Sequence edits in an antibody Fv directed at a bacterial Gfo/Idh/MocA family protein

The target was a bacterial Gfo/Idh/MocA family protein with the sequence: MEKIKVGIIGTGFIGPTHIEAIRRLGFVEVYALAGSSQDLAEEKAAKLGIQNAYGDYREMLKNKEIQVVHNCTPNHLHFEINRDIILAGKLPLMKD

The starting Fv, its heavy (HC) and light (LC) chains each numbered sequentially, was: VH: EVQLQQSGAELVKPGASVKLSCTASGFLIYDYVMHWVKQRPEQGLEWIGRILLRDDLIKYDPKFQGKATITADTSSNSAYLQLSSLTSEDTAVYYCSRSNDFGGLDYWGQGTLVTVSA VL: DIQMTQSPSSLSASLGGKVTITCKASQDISRKLAWYQHKPGKGPRLLIHYASYLQPGIPSRFSGSGSGRDYSFSISNLEPEDIATYYCLQSFRGGTFGGGTKLEIK

Computed backbone of the complex, before any changes:
Amino acid sequence: MEKIKVGIIGTGFIGPTHIEAIRRLGFVEVYALAGSSQDLAEEKAAKLGIQNAYGDYREMLKNKEIQVVHNCTPNHLHFEINRDIILAGKLPLMKD
Amino acid sequence: EVQLQQSGAELVKPGASVKLSCTASGFLIYDYVMHWVKQRPEQGLEWIGRILLRDDLIKYDPKFQGKATITADTSSNSAYLQLSSLTSEDTAVYYCSRSNDFGGLDYWGQGTLVTVSA
Amino acid sequence: DIQMTQSPSSLSASLGGKVTITCKASQDISRKLAWYQHKPGKGPRLLIHYASYLQPGIPSRFSGSGSGRDYSFSISNLEPEDIATYYCLQSFRGGTFGGGTKLEIK
């Protein structure tokens, strides 16, 4: 059974401990990371061992391999971003 | 209330170095991307670089590599710009700024004038 | 290294009129483009980010559009306080300002 591929939006609130906790689920792959710029996302993804990096979460949402998206952005962005996740046919998850 | 307070004007000699500060209140610079921008009236605005202190991610525009050094410090909640080997080309107003999640620079310091004069 | 070509470099228009400024990137920047107003003696002011999102507190007569490499910014119903220099800034990789557009109102 293939692992569920997760994309993460928001680079500033994600660290190695959070990534390790997700990976310990056993059936989840932390597949992609989206940040405020391409170079920041690439640099952060490399430090976290994440395969794919996006400087625009809307481009990440076009990736059909991604089924679930963890929205780690500030609260004022949640409605718009979660709406876009749903419209892309993906399941939004939020921290708490 | 979010504010960025920059250090005062500097009058410096060619060949010297200067270190400018930018102190944040209302947020922790540790968690935000901080930028430096150069303003000369005839040359417009130039992006110098940025730092995300949490991840130690620092980037410069190639024009400023070797000229500028960006650092930050959580204890003072401040970002810094050091300019080395100063010339008349470095005479400018320098701004610090914080970017939002879309890459927009939404909060700016008041600017620091650096004058390089023999 | 991403280059930004902003046009025109200067512009003169009448009160109540409309002006349009463009920025072209050397590569696709995925709408990571913002527009700033800069007045002498003051710091820049963010007007629009993500190509078309109006910053809170900015009048709706300011607007932006575009995608890929090509972006536009417009001011309608020009007012005297709109006299300024306007800049685009790409934030897809590092940052690059356009050359600026000096707006005068005749």

All structures and outcomes described here were predicted by computation, not measured.

(1) Relative to the starting design, HC L57Q + LC F92L was predicted to bind worse. HC L57 had rested against target L40, E43 and K47. Glutamine hydrogen-bonded to E43 and the L40 backbone, but HC R50 lost its salt bridge to target E43. LC L92 kept the contacts with target Q38, so the polar HC edit seemed the likelier cause. The starting design remained the running best.

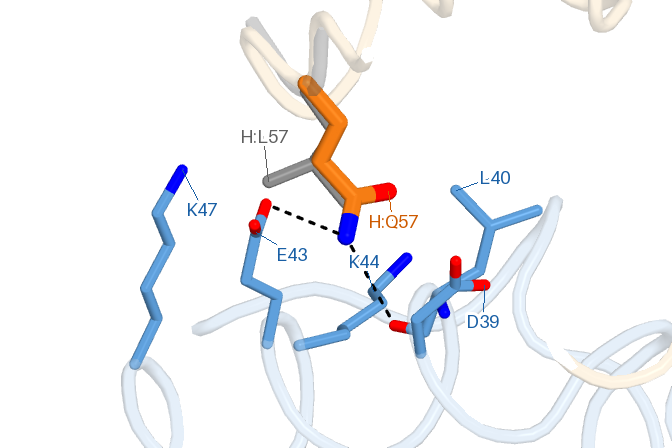
HC L57Q near target L40, E43 and K47, with the old side chain gray, the new one orange and target residues blue. Here and below, any dashes link polar atoms that lie close in one sampled model; a bond that most other predictions lack is treated as absent in the text.

(2) In the LC S91V mutant, the modelled hold on the target was essentially unchanged. Serine had only grazed target S36 and S37, and valine only grazed S37, suggesting that neither contributed much. The edit was not kept.

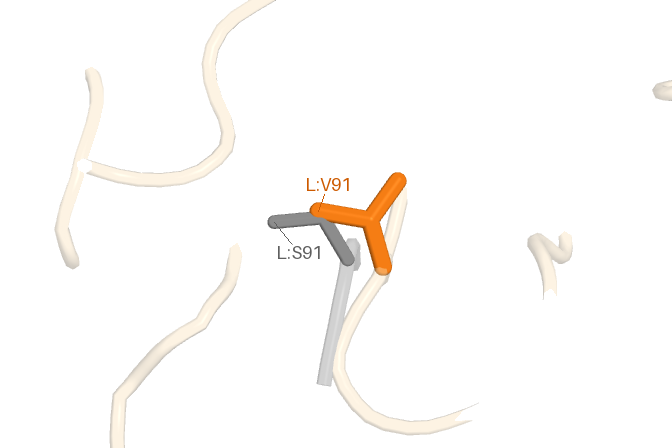
LC S91V, with no target residue near enough to be drawn.

(3) For HC R50Y + R54K + D55G + D101I, the computed binding verdict was strongly unfavorable. HC Y50 offered a hydrogen bond to target D39 where arginine had formed salt bridges with D39 and E43, and HC G55 gave up the salt bridge to target K44. HC K54 still bonded to the target G12 backbone, while HC I101 lay against target T73 and L77. The lost charge pairs plausibly outweighed any new packing, and the edits were discarded.

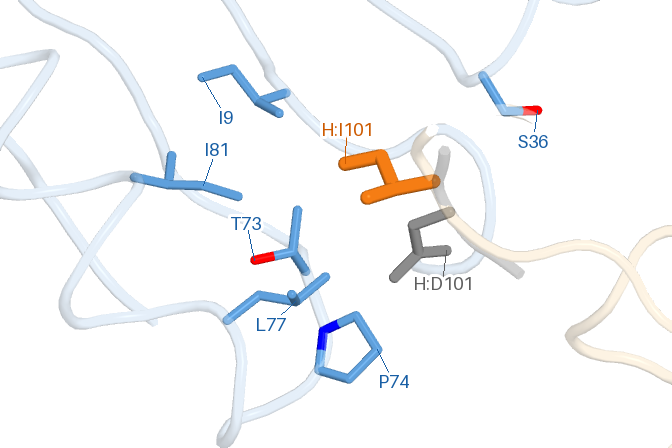
HC D101I among target T73, P74, L77 and I81.

(4) With HC D101G + LC F92G included, the binder was expected to fall far short of the running best. HC G101 no longer packed against target P74 and L77. LC G92 lost the packing on target Q38, and its backbone hydrogen bond shifted to D39. Glycine removes contact surface and may also have loosened both CDR3 loops. Neither edit was retained.

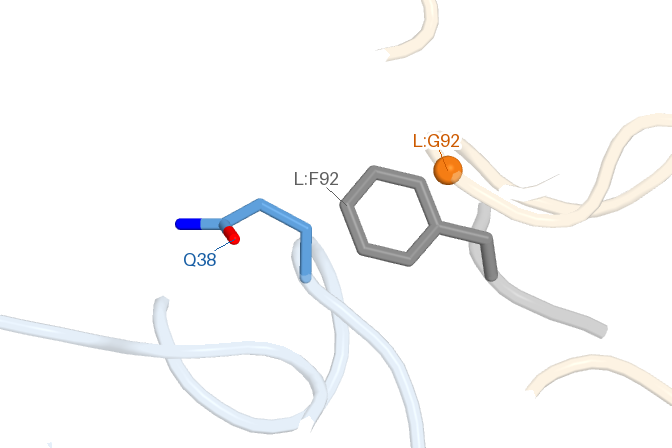
LC F92G beside target Q38.

(5) The predicted affinity conferred by LC K32N + Y50V + F92Y + G94K roughly equalled that of the running best. LC N32 lost the hydrogen bonds to the target S36 and G55 backbones, and LC V50 those to target D56 and R58. LC Y92 added a backbone bond to target D39, LC K94 kept its own, and HC K59 gained a salt bridge to target E43. Gains may have offset losses, and the running best stood.

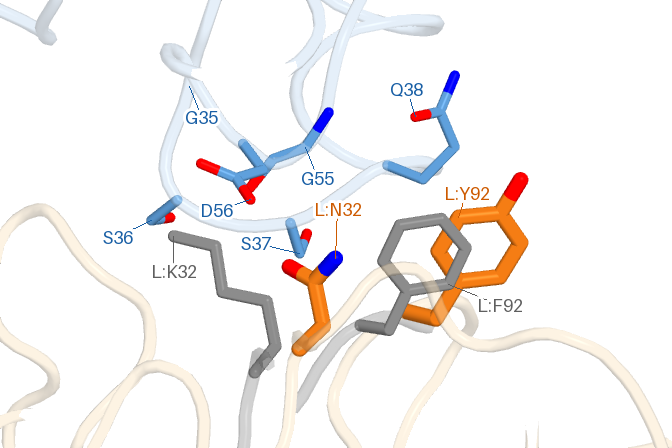
LC K32N + F92Y near target S36, Q38, G55 and D56.

(6) Relative to the running best, HC L52I + HC F102Y + LC Y50W + LC Y53F was predicted to bind worse. HC I52 reached target L40, and HC Y102 stayed on target L77. The LC tyrosines, however, had between them hydrogen-bonded to target D56, R58 and E80, whereas LC W50 only packed against Y57 and R58 and LC F53 made no lasting contact. Less polar rings may have suited this charged patch poorly, and the mutant was set aside.

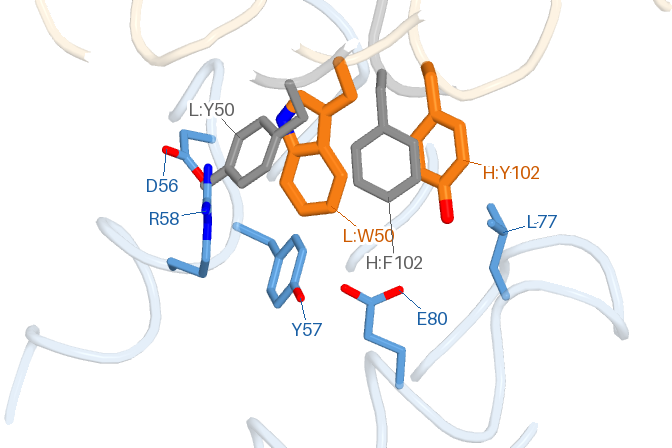
LC Y50W + HC F102Y with target D56, Y57, R58 and L77.

(7) In the HC D56N + LC Y50M mutant, the computed hold on the target was about the same. HC D56 had merely brushed target K47, so little was at stake there. LC M50 still leaned on target D56 but made none of tyrosine's hydrogen bonds, again suggesting that these were dispensable. Neither edit was carried forward.

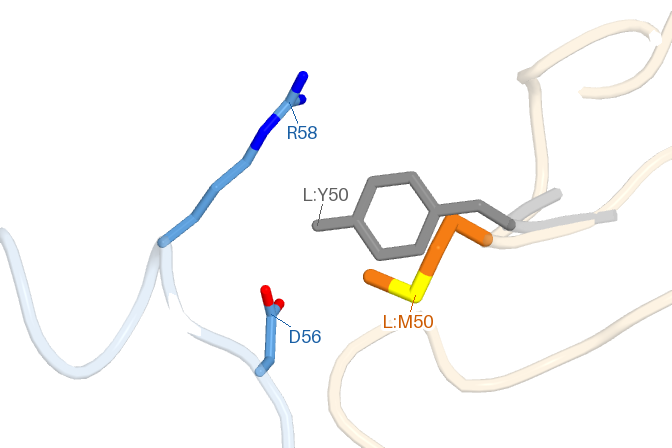
LC Y50M beside target D56 and R58.

(8) For LC I29V + F92W, the predicted binding verdict was favorable. LC W92 preserved the backbone bond and packing with target Q38, and its larger ring also reached target G55, where the lack of a side chain leaves room for a flat group. Elsewhere, HC D31 and Y32 settled against target F13. LC position 29 made no stable contact before or after, so tryptophan seemed the likelier contributor, though it was not tested alone. This mutant became the running best.

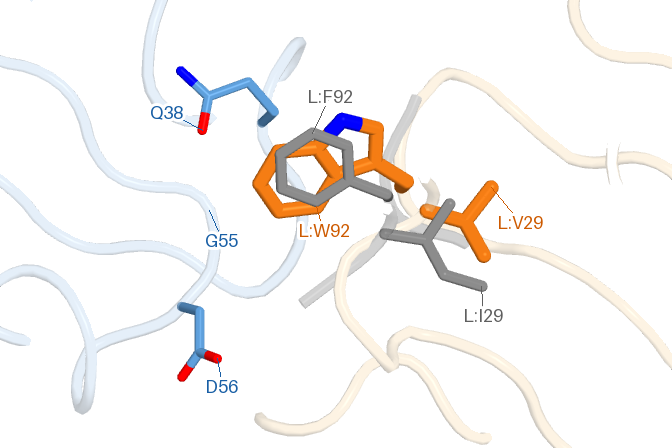
LC I29V + F92W with target Q38, G55 and D56.

(9) With HC K59R included, the binder was expected to track the running best closely. Arginine kept lysine's salt bridge to target D39 and added another to E43. That acid was already paired with HC R50, which may explain why a further partner brought no benefit. Lysine was retained.

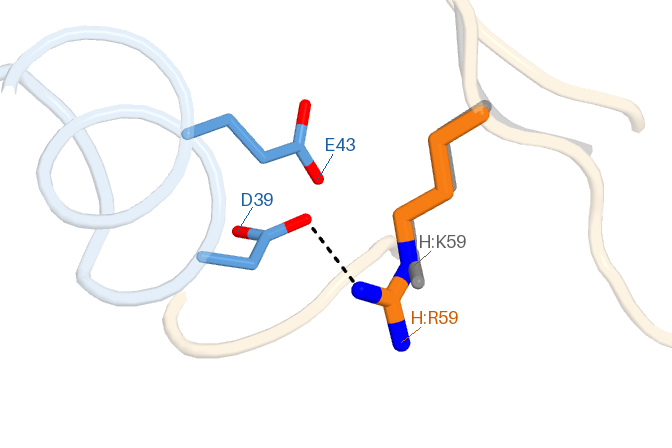
HC K59R near target D39 and E43.

(10) The modelled affinity conferred by HC D101F exceeded that of the running best. Aspartate had by now packed only against target T73, whereas phenylalanine lay among target I9, Y57, T73, L77 and I81. The gain belonged to this single edit, probably because an aromatic ring filled a largely hydrophobic pocket ill suited to a carboxylate. It was carried forward.

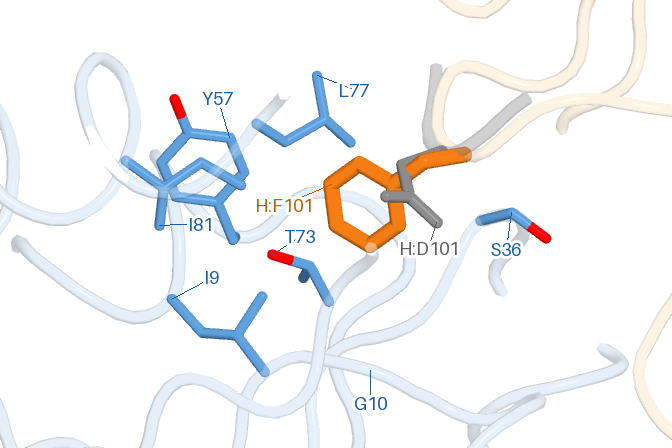
HC D101F among target I9, Y57, T73, L77 and I81.

(11) Relative to the running best, HC V33I + HC R54F + LC R31Y + LC Y53R was predicted to bind better. HC I33 packed against target L40, which valine had scarcely reached. HC F54 traded a hydrogen bond to the target G12 backbone for nonpolar contact with I14 and G15. LC R53 replaced hydrogen bonds to target R58 and E80 with a salt bridge to E80, while LC Y31 only skimmed target D56. The contributions could not be separated, and all four edits entered the running best.

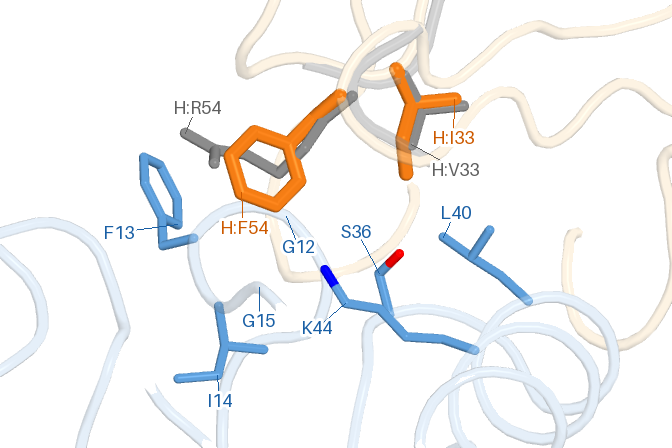
HC V33I + R54F near target G12, I14, G15 and L40.

(12) In the HC Y30E mutant, the predicted hold on the target was effectively unchanged. Neither side chain engaged the target consistently, and although HC F54 lost contact with target I14, this carried no evident cost. Tyrosine stayed.

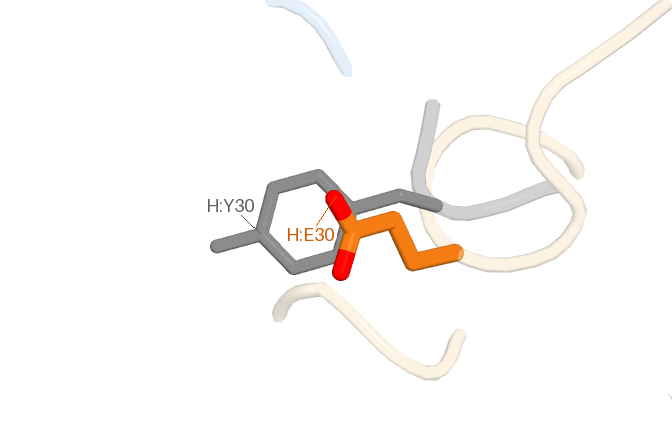
HC Y30E, with no target residue within drawing distance.

(13) For HC L57R, the computed binding verdict was unfavorable. Leucine had lain across target L40, E43 and K44. Arginine engaged only E43, forming a salt bridge while HC R50 lost its own to that residue. The edit apparently sacrificed packing along the helix merely to relocate a charge pair, and was rejected.

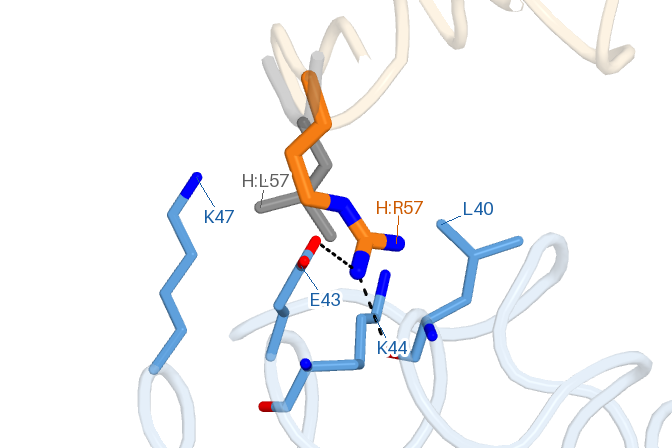
HC L57R beside target L40, E43, K44 and K47.

(14) With HC R50I + D55N included, the binder was expected to underperform the running best by a wide margin. HC I50 touched target L40 but could not pair with D39 or E43. HC N55 stayed against target K44 but lost the salt bridge to it and the backbone bond to K47. As in mutant 3, removing these complementary charges together appeared costly, and both edits were dropped.

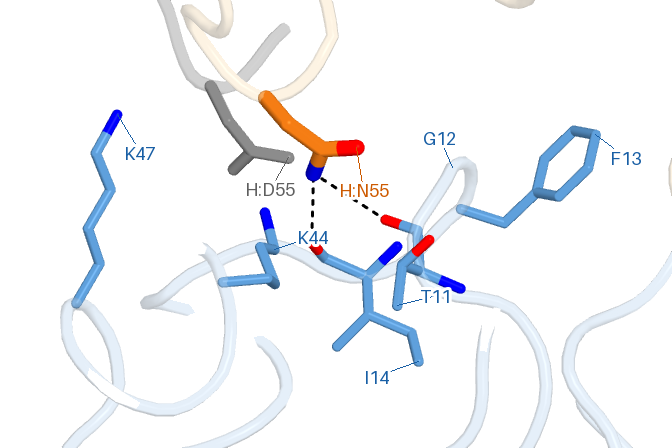
HC D55N near target G12, F13, K44 and K47.

(15) The predicted affinity conferred by HC R50W + HC L57Q + LC S30N + LC R53K trailed far behind that of the running best. The salt bridges from HC R50 to target D39 and E43 vanished, as did that from HC K59 to D39, and HC Q57 touched only target E43. LC N30 lost a hydrogen bond to target D56, while LC K53 still paired with target E80 but sat near the like charge of R58. Disruption along the helix was a plausible main cause, and nothing was kept.

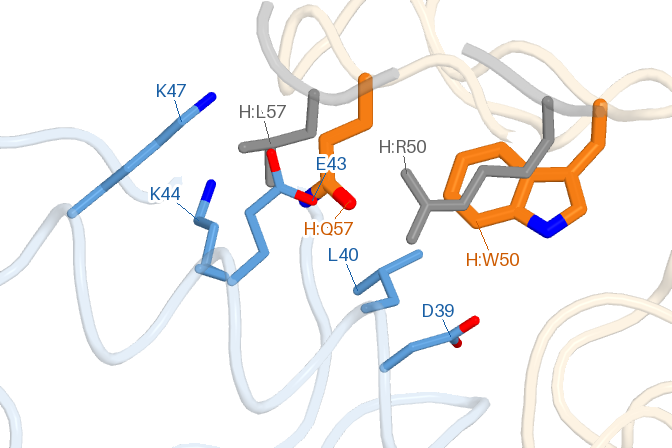
HC R50W + L57Q with target D39, L40, E43 and K44.

(16) Relative to the running best, HC I33D + HC F54L + HC L57S + LC R53N was predicted to bind worse. HC D33 hardly reached target L40, and HC L54 met target G12 instead of I14 and G15. HC S57 exchanged packing for a hydrogen bond to target E43, which again lost its pairing with HC R50. LC N53 relinquished target E80. Several losses probably combined, and the running best stood.

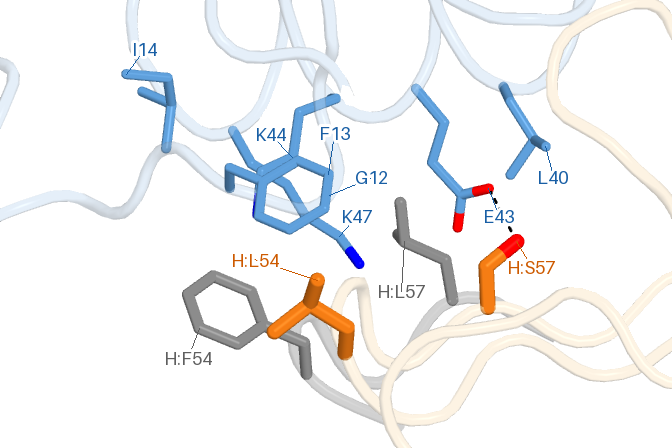
HC F54L + L57S near target G12, I14, L40 and E43.

The best design overall was mutant 11, predicted to bind far better than the start, with a confidently modelled interface. It carried HC V33I + R54F + D101F and LC I29V + R31Y + Y53R + F92W, giving: VH: EVQLQQSGAELVKPGASVKLSCTASGFLIYDYIMHWVKQRPEQGLEWIGRILLFDDLIKYDPKFQGKATITADTSSNSAYLQLSSLTSEDTAVYYCSRSNFFGGLDYWGQGTLVTVSA VL: DIQMTQSPSSLSASLGGKVTITCKASQDVSYKLAWYQHKPGKGPRLLIHYASRLQPGIPSRFSGSGSGRDYSFSISNLEPEDIATYYCLQSWRGGTFGGGTKLEIK

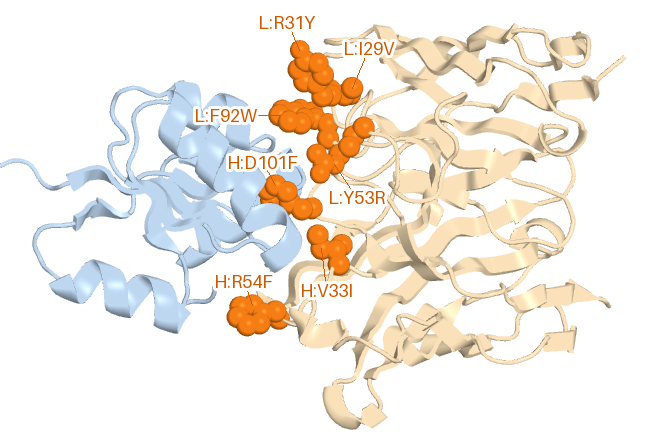
The final complex, with the target pale blue, the binder pale orange and side chains that differ from the start as orange spheres.

Taken together, the predictions favored a binder that matched both the charges and the nonpolar surface of the target helix spanning Q38 to K47. This meant arginine at HC 50 for target D39 and E43, aspartate at HC 55 for target K44, a basic residue at HC 59, and leucine at HC 57 across target L40. They also favored phenylalanine at HC 101 in the pocket around target I9, Y57 and L77, the only gain traced to a single edit. Combined edits supported tryptophan at LC 92 over target Q38 and G55, isoleucine at HC 33 on target L40, phenylalanine at HC 54 on target I14 and G15, and arginine at LC 53 facing target E80.

The predictions argued against uncharged replacements at HC 50 and 55, although neither position was edited alone, and against glycine at both HC 101 and LC 92. LC 50 appeared to tolerate losing its hydrogen bonds, but a mutant that also lost those of LC 53 fared worse. Every mutant with a polar or charged residue at HC 57 was likewise disfavored, suggesting that a new bond to target E43 was poor compensation for the packing and salt bridge it displaced.